# Designing a nanobody against a Bacillales Nudix hydrolase domain-containing protein

Target sequence: MKIRTVSLCLIRRDDQILVEEIVDEVLKKRLYRPIGGTVEHGENSKQTVIREVMEEIGAEIEEPKLSFVIENIFEYLEETGHEIDFIYEAQLRDRKLYNQEHINGLEGESKYNAVWKPIIGFLNNQHEKLIPDGLLELLLNQHKENISNIKHTSTT

Starting nanobody, numbered sequentially like the target: EVQLLESGGGEVQPGGSLRLSCAASGFTFSKYFMSWYRQAPGKQREWVSTITDDGTTFYAESVKGRFTISRDNAKNTLYLQMSSLRAEDTAVYYCAKVHRDHYYEAPSQNKVDYWGQGTLVTVKP

All structures and binding changes here are computed predictions, not experimental observations.

## 1. D53P

Q: What does D53P in CDR2 do?

A: It is predicted to be deleterious. Asp53 forms salt bridges with the target's Lys2 and Arg4, which uncharged proline cannot make. No reliable pose emerges, and the starting design remains the template.

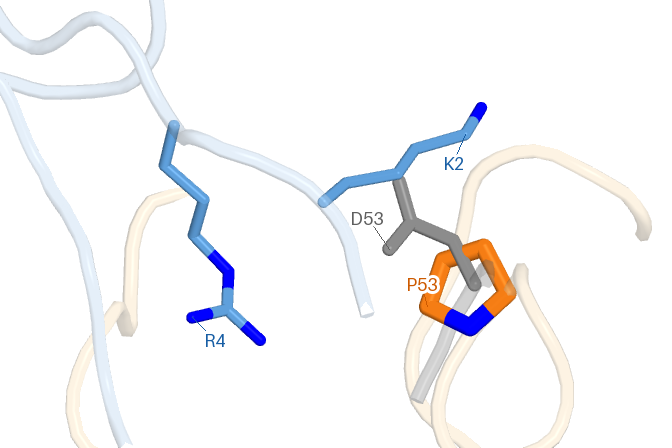
D53P beside Lys2 and Arg4, with the old side chain gray, the new one orange and target residues blue. Throughout, dashed lines are the polar contacts of just the one model drawn; the text goes by what most predictions agree on, which may be fewer bonds.

## 2. F33E, S108E, Q109K

Q: How does F33E in CDR1 fare with S108E and Q109K in CDR3?

A: This candidate is far less likely to bind, by the model. In the template, Phe33 rests against target Arg4, while Ser108 and Gln109 hydrogen-bond to target Val23 and Glu25, respectively. The new arrangement is uncertain, and no single replacement can be blamed.

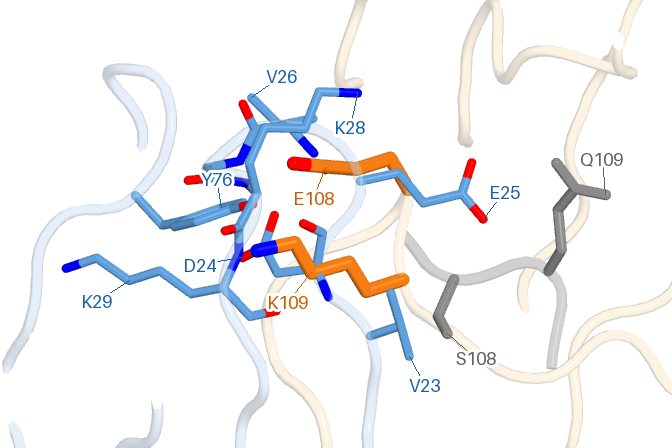
Q109K and S108E overlaid on the template's pose, near target Val23, Asp24 and Glu25.

## 3. S108F

Q: What about S108F alone?

A: It is computed to be strongly unfavorable. Ser108 hydrogen-bonds to the backbone of target Val23. Phenylalanine lacks the hydroxyl and may be too bulky here, though there is no dependable pose to confirm this.

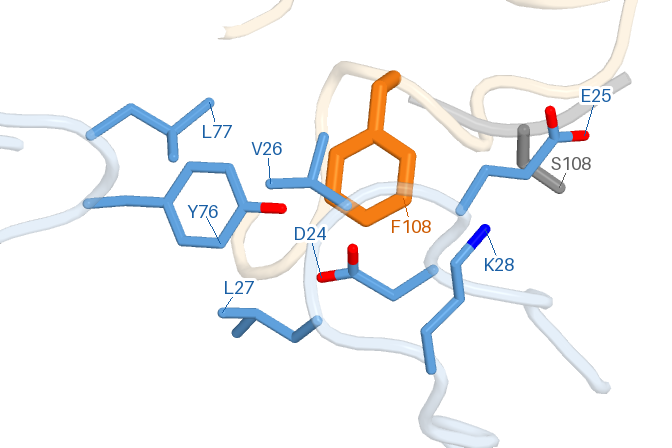
S108F overlaid on the template's pose, near target Asp24, Glu25 and Val26.

## 4. D54S, Y103L, Y104L

Q: What follows from D54S in CDR2 plus Y103L and Y104L in CDR3?

A: Together they are predicted to destabilize the complex. Ser54 loses the hydrogen bond to target Lys2, Leu103 trades target Glu83 for Ile22, and Leu104 keeps target Phe74 but loses Met1. The nanobody's Phe33 and Asp53 also release target Arg4, so a looser hold on this basic patch may contribute.

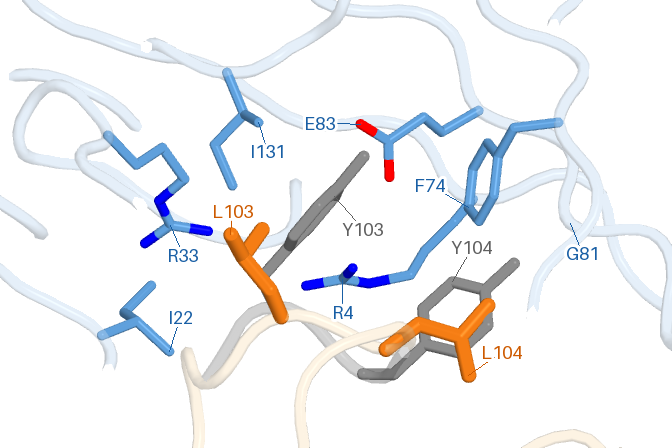
Y103L and Y104L among target Ile22, Arg33, Phe74 and Ile131.

## 5. H102F, S108A

Q: How do the CDR3 replacements H102F and S108A perform?

A: They are predicted to be beneficial, and this candidate becomes the template. His102 only grazes target Ile22 and Arg33, whereas Phe102 lies against Arg33, a plausible partner for an aromatic ring. Ala108 gives up serine's hydrogen bond, suggesting that smallness matters more there. Neither replacement can be credited alone.

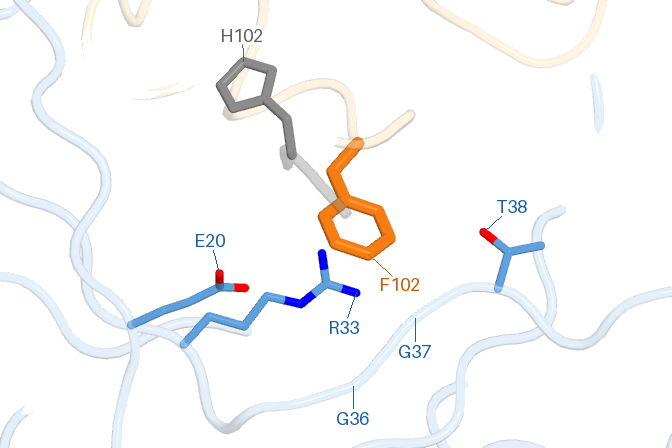
H102F near target Arg33 and Gly37, with the previous nanobody overlaid on the new pose.

## 6. K111W

Q: What is the effect of K111W in CDR3?

A: The model makes binding much less likely. Trp111 touches target Glu20, Ile22 and Tyr112 and hydrogen-bonds to the Glu21 backbone, but lysine's salt bridge to Glu20 is gone. The charge seems worth more than the added packing.

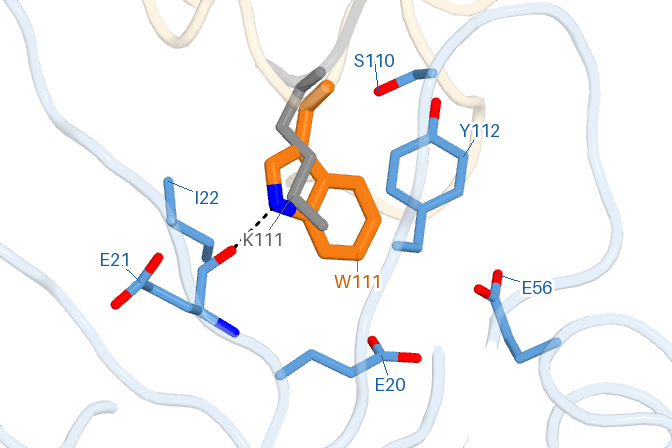
K111W beside target Glu20, Glu21, Ile22 and Tyr112.

## 7. E105D

Q: What happens with E105D in CDR3?

A: It is predicted to be highly deleterious. The template's Glu105 touches target Ile22 and sits near the like-charged Glu20. Aspartate keeps the charge with a shorter reach, but the candidate cannot be placed reliably, and these contacts do not explain so large an effect.

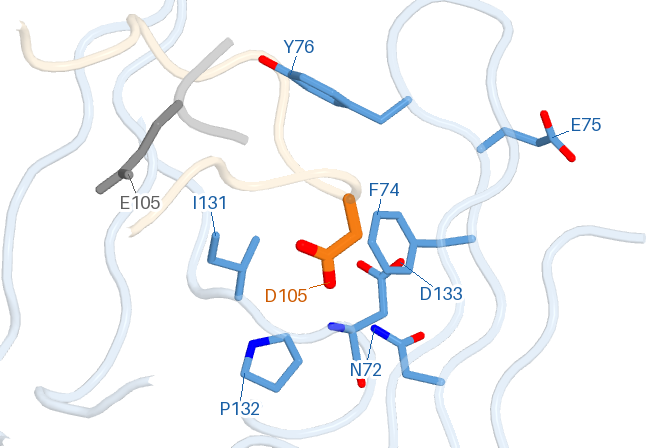
E105D overlaid on the template's pose, near target Phe74, Tyr76 and Ile131.

## 8. R100T, P107Y

Q: Where do R100T and P107Y, both in CDR3, lead?

A: The pair is computed to be unfavorable. Tyr107 gains a hydrogen bond to target Asp24, but Thr100 makes no lasting contact where arginine bridged to target Glu52 and Glu56. Losing those charge pairs probably outweighs the gain.

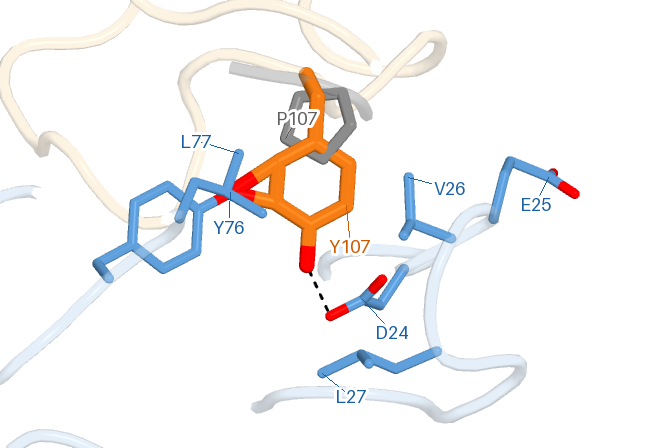
P107Y near target Asp24, Val26 and Tyr76.

## 9. F58D, R100Y

Q: And F58D in CDR2 with R100Y?

A: They are predicted to destabilize the complex greatly, leaving no trustworthy pose. Phe58 lies against target Leu77 and Glu79, where aspartate might be repelled. Tyrosine, meanwhile, cannot reproduce the salt bridges of the nanobody's Arg100.

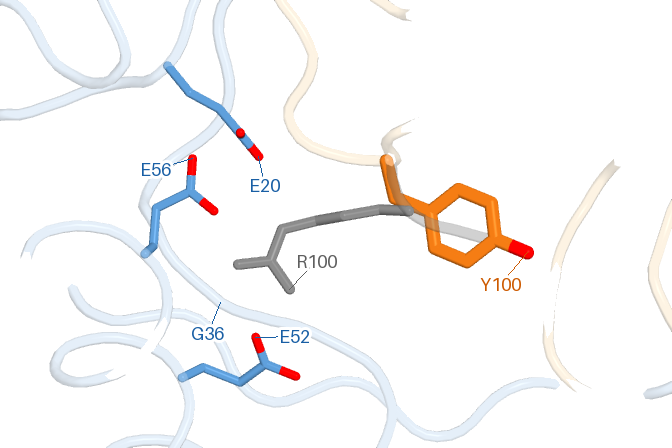
R100Y overlaid on the template's pose, near target Glu20, Glu52 and Glu56.

## 10. D53Y, F102Y

Q: How does a candidate with D53Y and F102Y compare?

A: By the model, it is far less likely to bind. Tyr53 loses both salt bridges and merely brushes target Arg4, while Tyr102 contacts target Ile22 instead of Arg33. The nanobody's Lys64 and Arg100 each lose a salt bridge too, suggesting wider disruption of charge pairing.

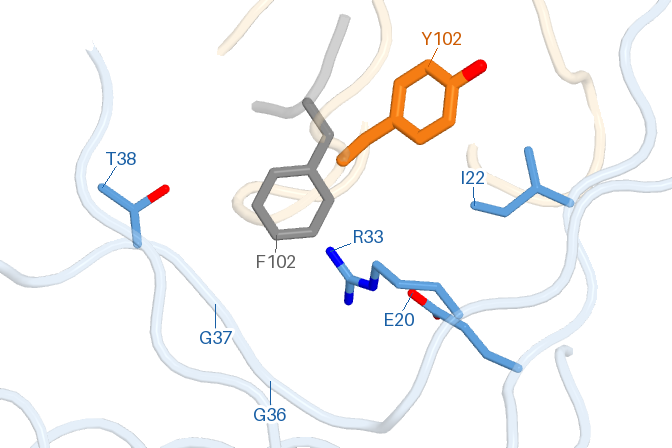
F102Y beside target Ile22 and Arg33.

## 11. Y103I

Q: What does Y103I do?

A: It is computed to be favorable and joins the template. Tyr103 touches target Met1 and Gly81; Ile103 keeps Met1 and reaches target Phe74 and Tyr76. A nonpolar side chain plausibly suits this aromatic patch.

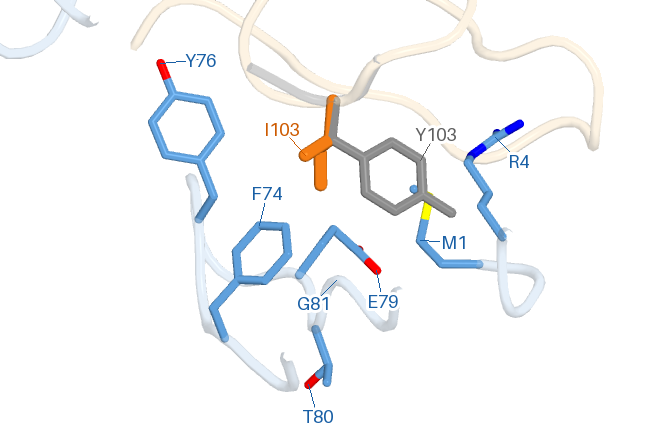
Y103I among target Met1, Phe74, Tyr76 and Gly81.

## 12. D53Y

Q: How does D53Y behave by itself?

A: The prediction is strongly deleterious. Salt bridges to target Lys2 and Arg4 again give way to a glancing contact with Arg4. Tested alone, this replacement supports a need for negative charge here.

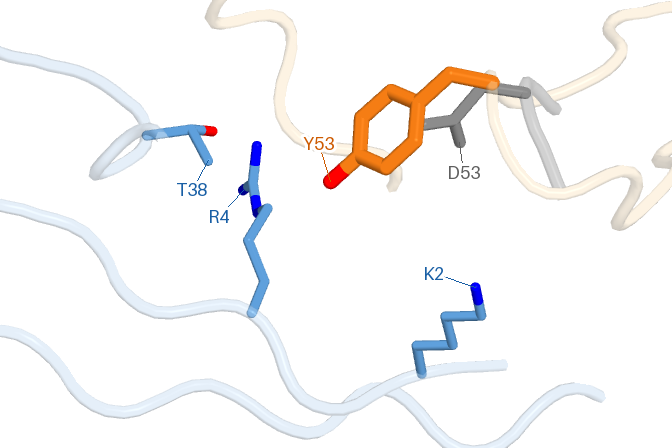
D53Y beside target Lys2, Arg4 and Thr38.

## 13. D53K, F102P, N110S

Q: What if D53K accompanies F102P and N110S in CDR3?

A: The combination is computed to be very unfavorable, and its pose is uncertain. Lys53 would face the target's positive Lys2 and Arg4. Proline removes a ring that now contacts target Ile22, Arg33, Glu83 and Ile131. Serine may be too short for Asn110's hydrogen bonds to the target backbone at Glu21 and Val23.

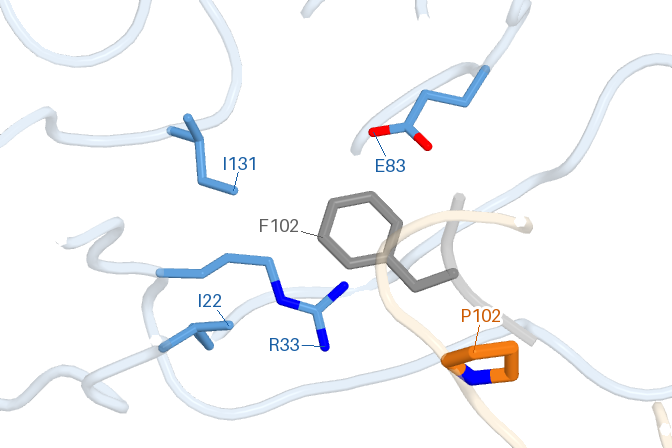
F102P with target Ile22, Arg33, Glu83 and Ile131.

## 14. F102I

Q: What comes of F102I?

A: It is predicted to destabilize the complex. Ile102 retains target Arg33 but loses Ile22, Glu83 and Ile131. Hydrophobicity alone seems insufficient, and phenylalanine's flat ring probably fits better.

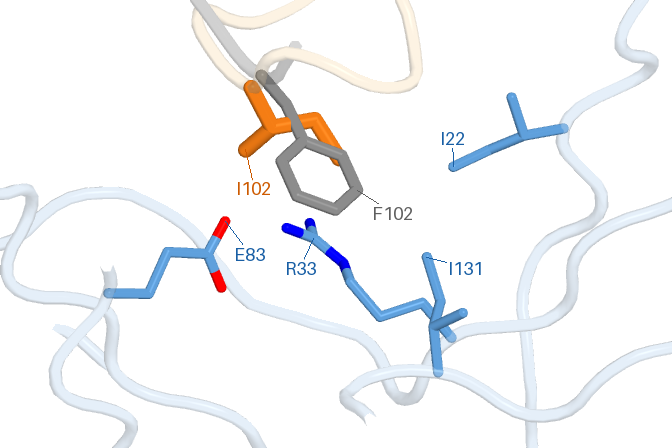
F102I among target Ile22, Arg33, Glu83 and Ile131.

## 15. T56V, H99P, K111E

Q: How does T56V in CDR2 fare alongside H99P and K111E in CDR3?

A: Binding becomes much less likely in the model, which finds no convincing pose. Thr56 touches target Met1 and Glu79, and valine is similar in size. Proline, however, removes His99's hydrogen bond to target Glu56, and Glu111 would confront target Glu20 with a like charge. Their separate effects are unknown.

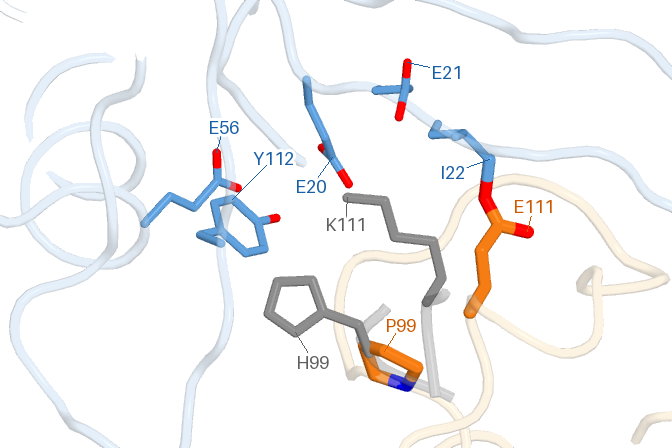
K111E and H99P near target Glu20, Glu56 and Tyr112.

## 16. I103W, E105D, P107A

Q: What results from I103W, E105D and P107A together?

A: They are predicted to stabilize the complex, and all enter the template. Trp103 keeps isoleucine's partners and adds target Arg4, Glu79, Thr80 and Gly81. Asp105 forms a salt bridge with target Arg33, where Glu105 sat near target Glu20. Ala107 exchanges proline's packing on target Val26, Tyr76 and Leu77 for a backbone hydrogen bond with Glu25.

Since E105D alone is predicted to be highly deleterious in an earlier template, its effect may depend on its neighbors.

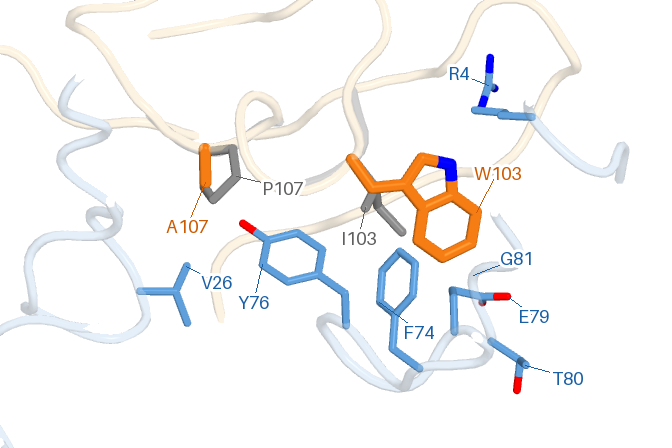
I103W and P107A among target Arg4, Val26, Phe74 and Tyr76.

## 17. D53P, Y104K

Q: What about D53P with Y104K?

A: This candidate is computed to be strongly unfavorable and has no reliable pose. Proline removes Asp53's charge, while lysine would bring a charge to the hydrophobic patch that Tyr104 covers: target Leu31, Phe74, Tyr76 and Ile131.

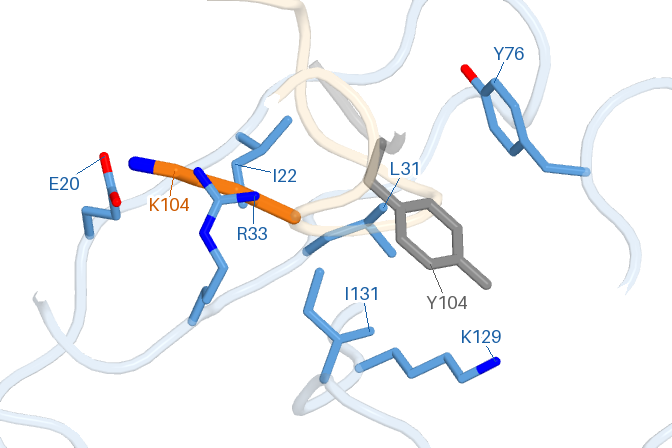
Y104K overlaid on the template's pose, near target Leu31, Tyr76 and Ile131.

## What this target wants

Candidate 16 is the best design, carrying H102F, Y103W, E105D, P107A and S108A. By the model, it is far more likely to bind than the starting nanobody, and its interface is predicted with confidence.

Final sequence: EVQLLESGGGEVQPGGSLRLSCAASGFTFSKYFMSWYRQAPGKQREWVSTITDDGTTFYAESVKGRFTISRDNAKNTLYLQMSSLRAEDTAVYYCAKVHRDFWYDAAAQNKVDYWGQGTLVTVKP

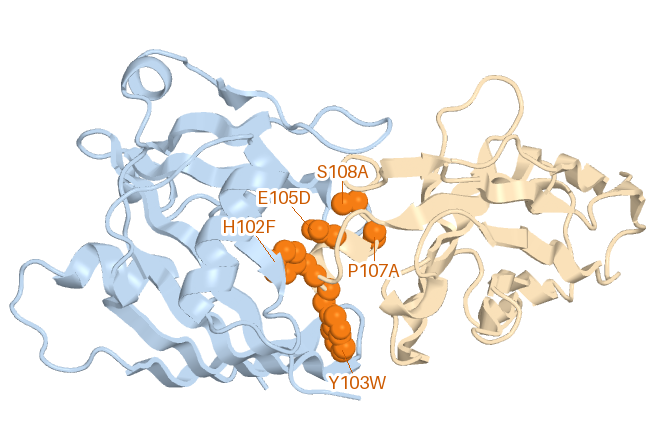
The final complex, with the target pale blue, the nanobody pale orange and the changed side chains as orange spheres.

The predictions favor an aromatic center in CDR3: Phe102 against target Arg33, Trp103 across target Met1, Phe74 and Tyr76, and Tyr104 reaching target Leu31 and Ile131.

Around it, they favor complementary charges. The nanobody's Asp53 pairs with target Lys2 and Arg4, Arg100 with target Glu20 and Glu56, and Lys111 with target Glu20. Hydrogen bonds from its His99 and Asn110 persist, though neither position is tested alone. Asp105 and Ala107 are supported only in combination with Trp103.

The predictions argue against removing or reversing those charges, putting a large side chain at nanobody position 108, or swapping the rings at 102 and 104 for aliphatic or charged groups.